Our target was a nucleotidyltransferase from Sphingomonas. The site lay mostly on its helices, where leucines and isoleucines sat among arginines and a lysine, with a loop adding a tyrosine and a proline.

Here is the target: MTDVAPLLRGGLERCARIVAGCEELVPFLAPVLPVQDDDLARLPVIERIASIALLKRYEQLQDMIGRLFRTYLSWDGEDVRDMSRRDQANRMERYHLIGDADDWMDFLDLRNRLVHEYPVNEIEQVDRVNECWAAIPRLTDIYEKLRQRLSEQGFHA

And here is the starting design, a 64-residue minibinder: MSSAARSAEFSRRLEEEYGVDPETYLKLMFGPDYEYYYDRFRNGDDDDDDEIYDVFDKFFYYYR

Predicted starting complex, target first:
């Protein structure tokens, strides 16, 4: 019997640290986001750094929650090696741990664009920053629901 | 270019062009992972594939 509980515990702890890292950016970003067109380049330097850090926090958070989904499904007895990312999202929706599998797939699509593509222009970069700003609270809510569900299922120690 | 030379160049650009010390930059950029990356950055780790340099390259690309 393979025990995935240590992996799940470590993943929850990692997500908590990432969420705290998101909260650290809020004082710098909440006064200035969402930004318009070329306003991003006109921000004071710390806020400009924080805007790029926001993209990194989004990547970290989306990645870690996705890994938590797979670890949770394994802990619940499923063979995740036979499941696509869409299959995983559909299952998490069925468990009511996310509201809409399509929204999760949109989070993943954004993450993939951030990792694999450079923006075509500054307008696209502004769109990416604003999109991540709107998404991080929604990703944080998903993490909190998963943490609460695991507690209800008797996982925690 | 060696990792130590890259770290020195990125530090110079941050300080000269933006007035920001590397530790402050890395605290903001990496959050919970900051201490790990700052130690490697400061010591000039020879791993050129390090995530630190990717993040610096993206920052300077966006805010040239």
């Amino acid at each position: 019997m393979t025990d995935v509980a240590p992996l799940l515990r470590g993943g929850l702890e990692r997500c908590a640290r990432i969420v705290a890292g998101c909260e650290e950016l809020v004082p710098f970003l909440a006064p200035v986001l969402p930004v318009q067109d070329d306003d991003l380049a006109r921000l004071p330097v710390i806020e400009r750094i924080a805007s790029i850090a926001l993209l990194k926090r989004y990547e970290q958070l989306q990645d870690m929650i996705g890994r938590l989904f797979r670890t949770y499904l394994s802990w619940d007895g499923e063979d995740v090696r036979d499941m696509s990312r869409r299959d995983q999202a559909n299952r998490m929706e069925r468990y009511h741990l996310i509201g809409d599998a399509d929204d999760w797939m949109d989070f993943l699509d954004l993450r993939n664009r951030l990792v694999h593509e450079y923006p075509v222009n500054e307008i696209e970069q502004v769109d990416r920053v604003n999109e991540c700003w709107a998404a991080i609270p929604r990703l944080t809510d998903i993490y909190e629901k998963l943490r609460q569900r695991l507690s209800e299922q008797g996982f925690h120690a | 270019m060696s990792s130590a030379a890259r770290s020195a160049e990125f530090s110079r650009r941050l300080e000269e062009e933006y007035g920001v010390d590397p530790e402050t930059y890395l605290k903001l950029m990496f959050g919970p992972d900051y201490e790990y990356y700052y130690d490697r950055f400061r010591n000039g780790d020879d791993d050129d594939d390090d995530e630190i340099y990717d993040v610096f390259d993206k920052f300077f690309y966006y805010y040239r």

Every structure and binding effect that follows was computed, and however plausible, none was measured. Each variant was built on the best design so far, which we'll call the baseline.

## Variant 1: Phe30→Asp

Phe30, in binder helix 2, rested against target Lys56. As a result of Phe30→Asp, predicted affinity was lost. No reliable complex emerged, suggesting that an opposite charge could not replace a ring lying along the lysine's carbon chain.

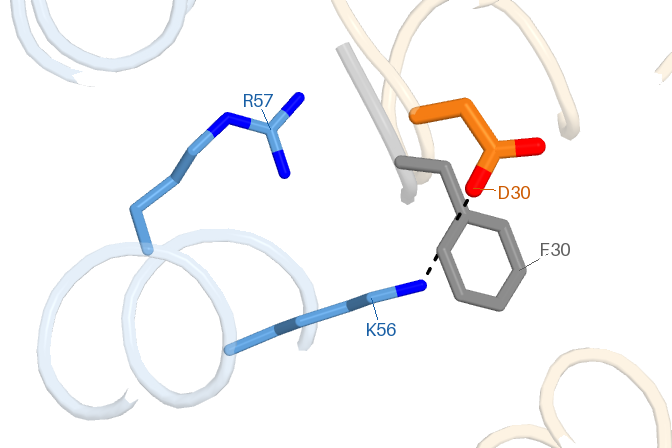
Phe30→Asp near target Lys56 and Arg57, with the old side chain gray, the new one orange and target residues blue. Each close-up shows one of several predicted models, with close polar atoms joined by dashes; some don't hold up in repeat predictions, and the text doesn't count them.

## Variant 2: Tyr62→Ser + Tyr63→Ile

In helix 4, Tyr62 touched target Pro119 and Gln125, while Tyr63 covered Leu40, Ala41, Arg48 and Ile52 and hydrogen-bonded to Ser51. For this variant, the modelled strength of binding roughly persisted, and the baseline stayed. Ser62 met target Ile52 and Gln125, and Ile63 kept only Arg48. The contacts didn't explain this tolerance.

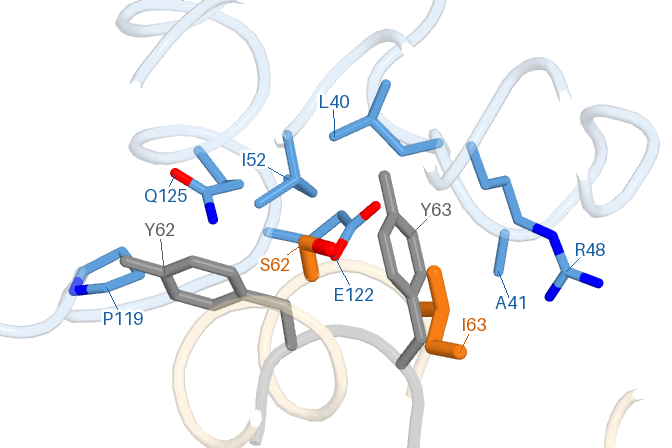
Tyr62→Ser + Tyr63→Ile, with target Leu40, Arg48, Ile52 and Gln125.

## Variant 3: Leu28→Asp + Lys58→Phe

Leu28 in helix 2 lay against target Ile46 and Ile49, its backbone hydrogen-bonded to Arg57; Lys58 in helix 4 touched target Tyr118. Predicted affinity went down, with no convincing placement. A carboxylate facing two isoleucines was a plausible cause, though neither edit was tested alone.

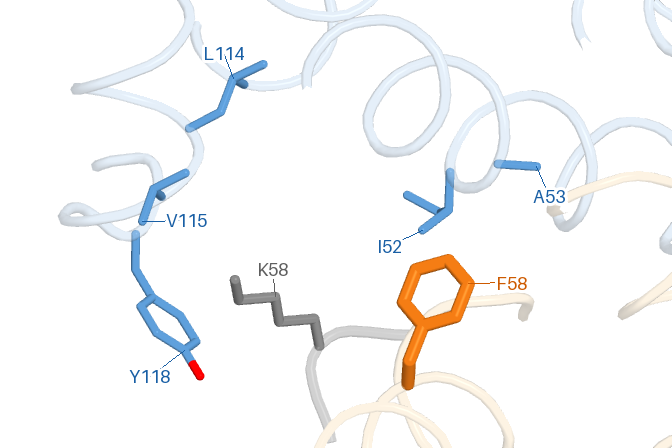
Lys58→Phe laid onto the earlier design's pose, near target Ile52 and Tyr118.

## Variant 4: Gly31→Gln + Phe59→Met

The binder's loop residue Gly31 grazed target Arg57, and Phe59 in helix 4 met target Ile49. In this variant, the binder's computed hold was weaker, and its position uncertain. Losing either glycine's backbone freedom or the aromatic ring could have been responsible.

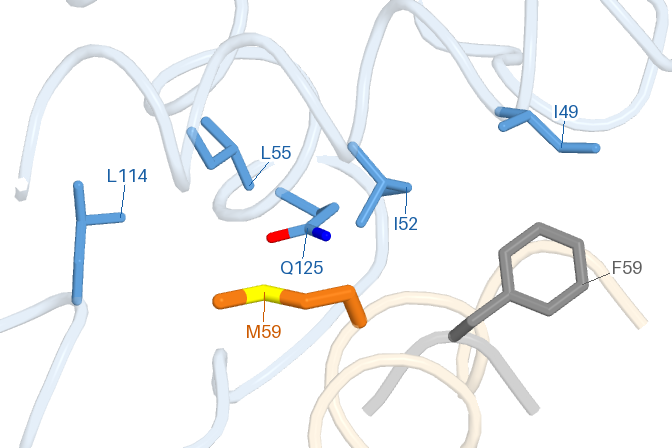
Phe59→Met, with target Ile49 and Ile52.

## Variant 5: Tyr18→Gln + Tyr61→Met

Tyr18 in helix 1 leaned on target Val45 and Arg48, and Tyr61 in helix 4 on target Tyr118. Applied to the baseline, the pair was predicted to be about binding-neutral, and wasn't kept. Gln18 retained Val45 and hydrogen-bonded to Arg48, while Met61 still reached Tyr118, so neither ring seemed essential.

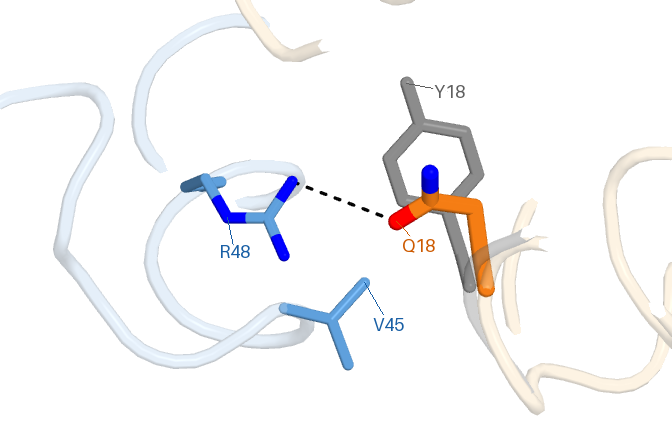
Tyr18→Gln beside target Val45 and Arg48.

## Variant 6: Met29→Ile + Val55→Met

Met29 in helix 2 touched target Ile52 and Ala53, with a backbone hydrogen bond to Arg57; Val55 in helix 4 had no lasting partner. As a result of these edits, predicted affinity was gained, and this became the baseline. Ile29 kept those contacts and added target Ile49, while the longer Met55 reached target Lys56. Either addition to the nonpolar packing might have helped.

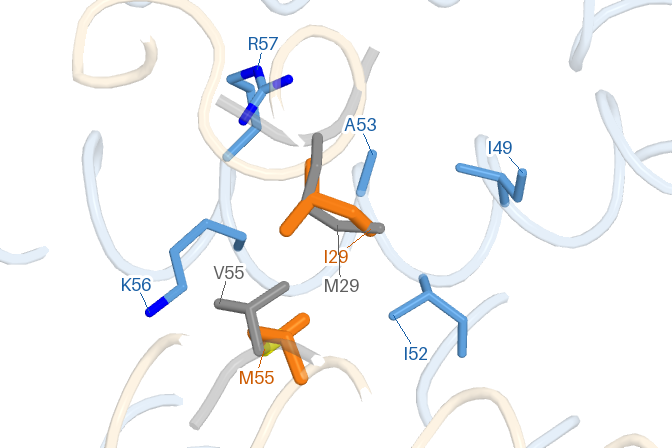
Met29→Ile + Val55→Met, with target Ile49, Ile52, Ala53 and Lys56.

## Variant 7: Tyr63→Phe

In the new baseline, binder Tyr63 only brushed target Arg48. For the Tyr63→Phe variant, the computed strength of binding grew greatly, and the edit was carried forward. Phe63 settled against target Leu40, Ala41, Arg48 and Ile52. Without a hydroxyl needing water or a partner, the ring probably fitted this largely nonpolar patch more easily.

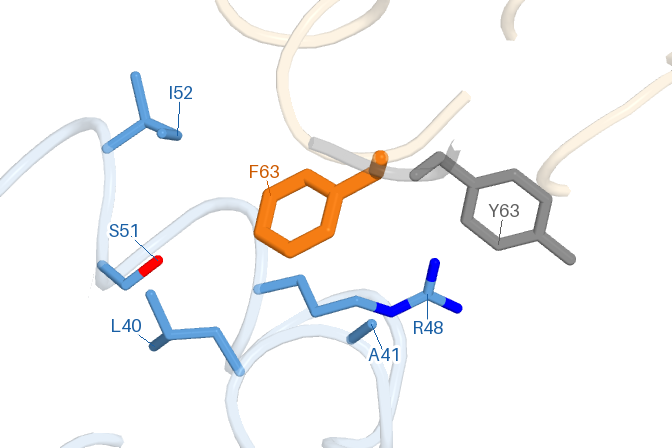
Tyr63→Phe among target Leu40, Ala41, Arg48 and Ile52.

## Variant 8: Glu51→Trp + Met55→Gln

Both helix 4 residues engaged target Lys56, Glu51 through a salt bridge and Met55 through packing; Glu51 also sat near the like-charged target Glu59. Predicted affinity went down sharply, leaving no dependable pose. Giving up the salt bridge and a nonpolar neighbor likely outweighed any relief from repulsion.

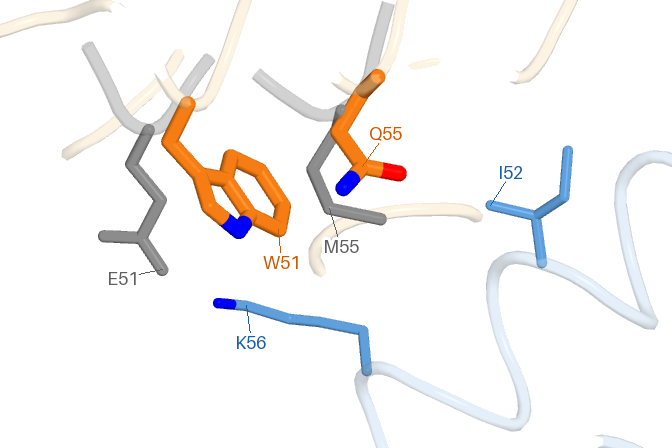
Glu51→Trp + Met55→Gln, with target Ile52 and Lys56.

## Variant 9: Ile29→Glu + Lys58→Leu

Ile29 sat on target Ile49, Ile52 and Ala53, and Lys58 on target Tyr118. In this variant, the binder's expected hold was far weaker, and it couldn't be placed with confidence. The cost of burying glutamate's charge on that greasy surface seemed the likelier explanation.

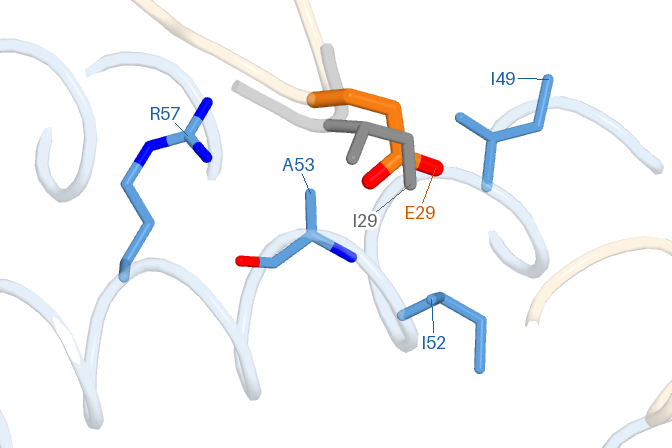
Ile29→Glu near target Ile49, Ile52 and Ala53.

## Variant 10: Val20→Ile + Phe63→Val

Val20, in a binder loop, touched target Val45 and Ile49, while Phe63 covered the patch around target Leu40. Applied to the baseline, these edits strongly disfavored predicted binding. Ile20 kept both partners, but Val63 reached only Arg48; binder Leu28 also left target Ile46, and Met55 left Lys56. Valine was probably too short to stand in for the ring.

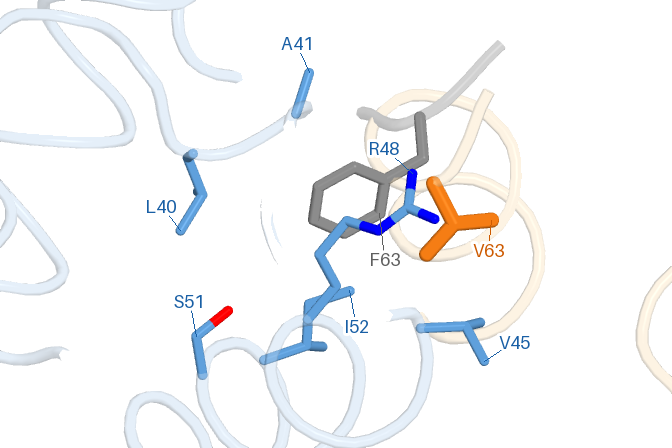
Phe63→Val, with target Leu40, Ala41, Arg48 and Ile52.

## Variant 11: Glu51→Asp + Phe63→Leu

Here Glu51's bridge to target Lys56 was in play, along with Phe63's patch. As a result of the pair, much computed affinity was lost. Asp51 found no steady partner, Leu63 met only target Arg48, and several contacts slipped elsewhere. Preserving charge and hydrophobicity apparently wasn't enough without the reach.

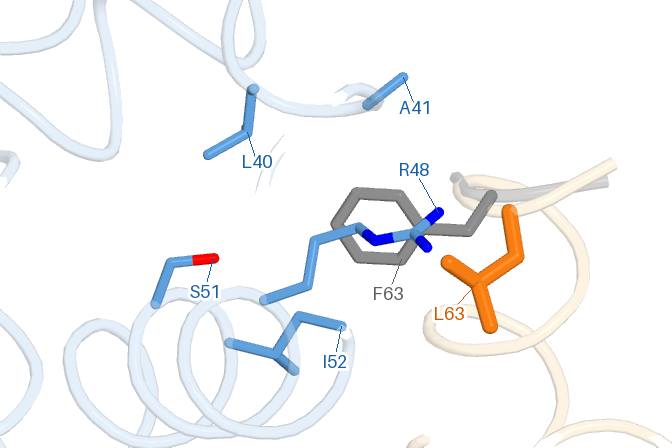
Phe63→Leu, with target Leu40, Ala41, Arg48 and Ile52.

## Variant 12: Tyr25→Ile

Tyr25 in helix 2 pressed against target Ile49. For the Tyr25→Ile variant, the modelled strength of binding shrank drastically, and no trustworthy arrangement appeared. This single edit suggested that the position needed a ring's size or flat shape.

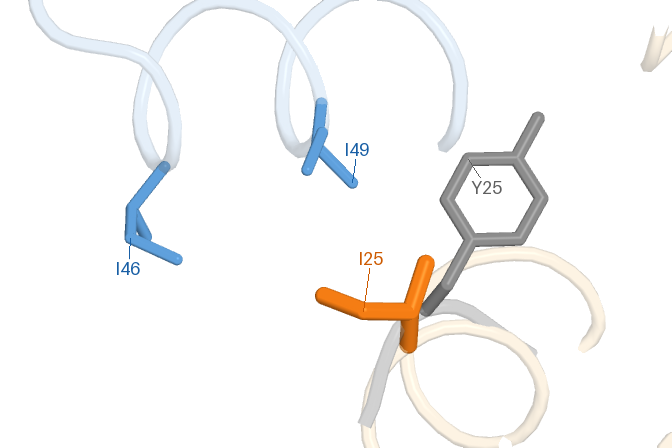
Tyr25→Ile beside target Ile46 and Ile49.

## Variant 13: Leu28→Tyr + Phe59→Tyr

Leu28 contacted target Ile46, Ile49 and Arg57, and Phe59 now touched target Arg48 and Ile49. Predicted affinity for this variant went down. Tyr28 kept its partners, but Tyr59 moved to target Ile52, Leu55, Pro119 and Gln125, hydrogen-bonding to Gln125 and Arg128. Binder Tyr25 and Ile29 both lost Ile49, so the new contacts may have come at the expense of central packing.

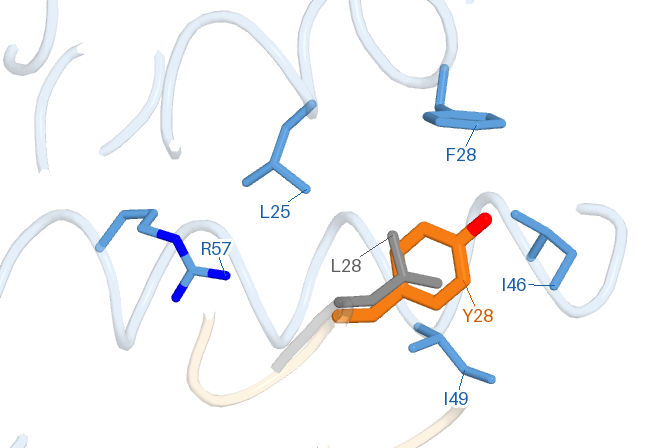
Leu28→Tyr, with target Ile46, Ile49 and Arg57.

## Variant 14: Val20→Trp + Ile29→Phe

Between them, Val20 and Ile29 covered target Val45, Ile49, Ile52 and Ala53. With both enlarged, the binder's computed hold was much weaker, and its docking unresolved. One or both rings probably crowded an already close fit.

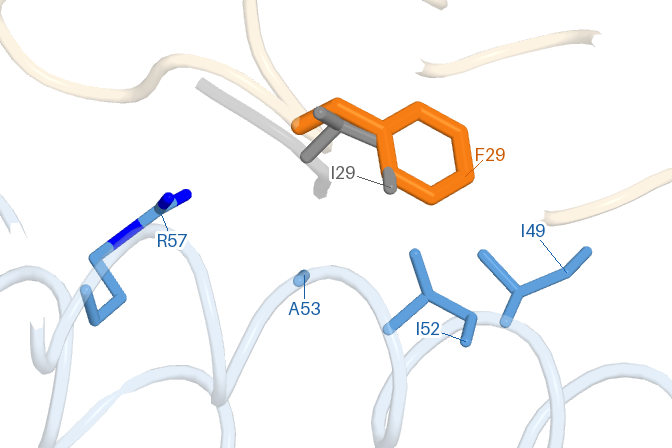
Ile29→Phe near target Ile49, Ile52 and Ala53.

## Variant 15: Phe30→Asp

This edit returned on a baseline where Phe30 lay along target Lys56 and hydrogen-bonded through its backbone to Gln60. Applied here, Phe30→Asp disfavored modelled binding. Asp30 merely skimmed target Arg57 and Gln60 and formed no bridge to Lys56, again pointing to lost packing.

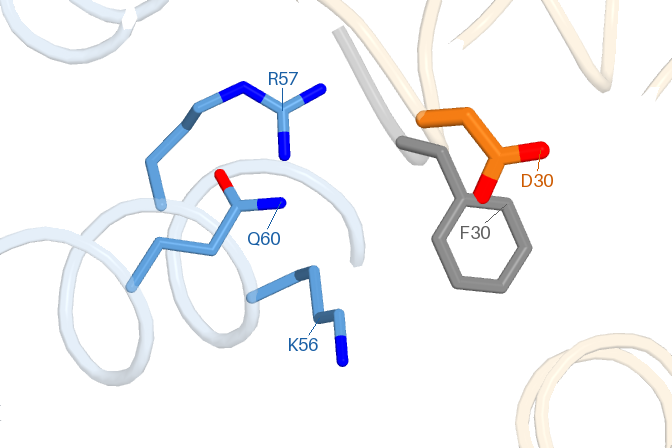
Phe30→Asp, with target Lys56, Arg57 and Gln60.

## Variant 16: Phe30→His + Lys58→Gly

Phe30 still engaged target Lys56 and Gln60, and Lys58 target Tyr118. As a result of these edits, a great deal of predicted affinity was lost, and no clear pose remained. Histidine's polarity may have spoiled the packing, or glycine may have loosened helix 4.

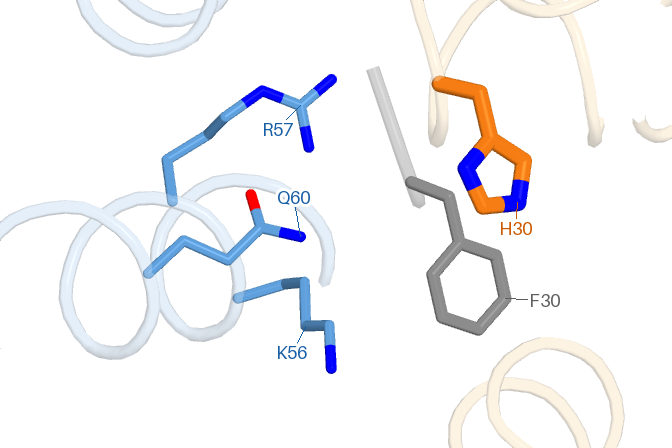
Phe30→His, with target Lys56, Arg57 and Gln60.

## Variant 17: Gly31→Gln + Lys58→Tyr

Gly31 scarcely reached target Arg57, while Lys58 rested on target Tyr118. For this variant, the expected strength of binding shrank severely. Yet Gln31's backbone hydrogen-bonded to target Arg57 and Gln60, and Tyr58 spread over target Ile52, Leu55, Tyr118, Pro119 and Gln125. Binder Phe30 and Asp33 lost their hydrogen bonds to Gln60, so a disturbed loop was one possible cause.

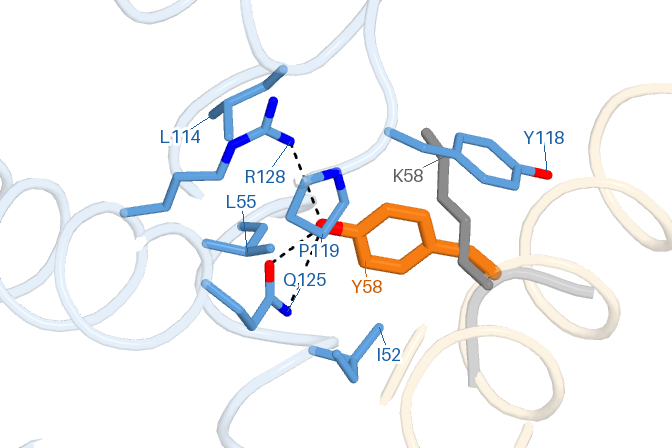
Lys58→Tyr among target Ile52, Leu55, Tyr118, Pro119 and Gln125.

## Variant 18: Tyr25→Phe + Lys58→Phe

Tyr25 touched target Ile49, and Lys58 target Tyr118. Predicted affinity went up, and both edits were kept. Phe25 held on to Ile49, while Phe58 kept Tyr118 and added target Ile52, Pro119 and Gln125, although binder Met55 and Tyr61 lost their contacts. The broader packing at 58 plausibly helped, but the two edits weren't separated.

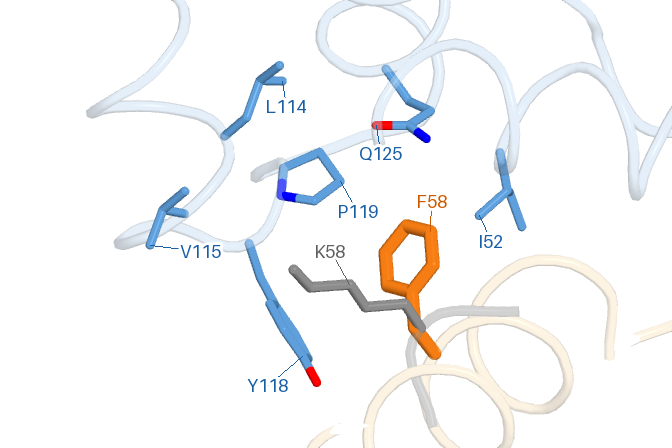
Lys58→Phe among target Ile52, Tyr118, Pro119 and Gln125.

That variant was the best overall, predicted to bind far better than the start, and it carried Tyr25→Phe + Met29→Ile + Val55→Met + Lys58→Phe + Tyr63→Phe.

Here is its sequence: MSSAARSAEFSRRLEEEYGVDPETFLKLIFGPDYEYYYDRFRNGDDDDDDEIYDMFDFFFYYFR

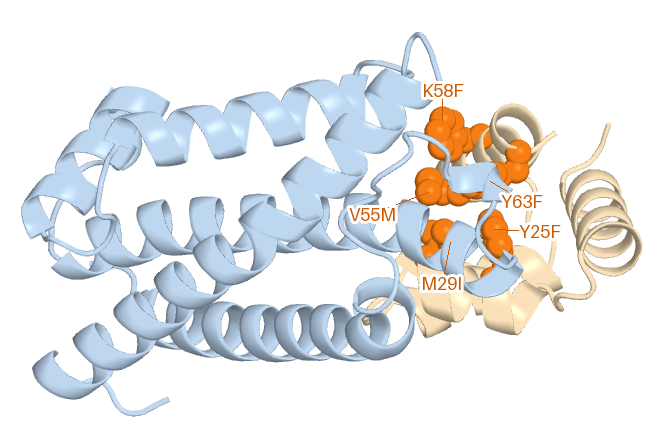
The final complex, with the target pale blue, the binder pale orange and side chains that differ from the start as orange spheres.

So what did this target want? The predictions favored nonpolar cover over its Ile49 and Ile52, supplied by binder Val20, Leu28 and Ile29 and by phenylalanines at 25, 58, 59 and 63. Phe63, reaching target Leu40 and Ala41, gave the clearest single gain. Around that core, they favored binder Phe30 and Glu51 against target Lys56, and glycine at 31.

They disfavored variants with acids at binder positions 28 to 30, bulky rings at 20 and 29, or aliphatic replacements for the ring at 25 or for Phe63, though most of that evidence came from paired edits. Nor did they reward extra hydrogen bonds when established contacts gave way.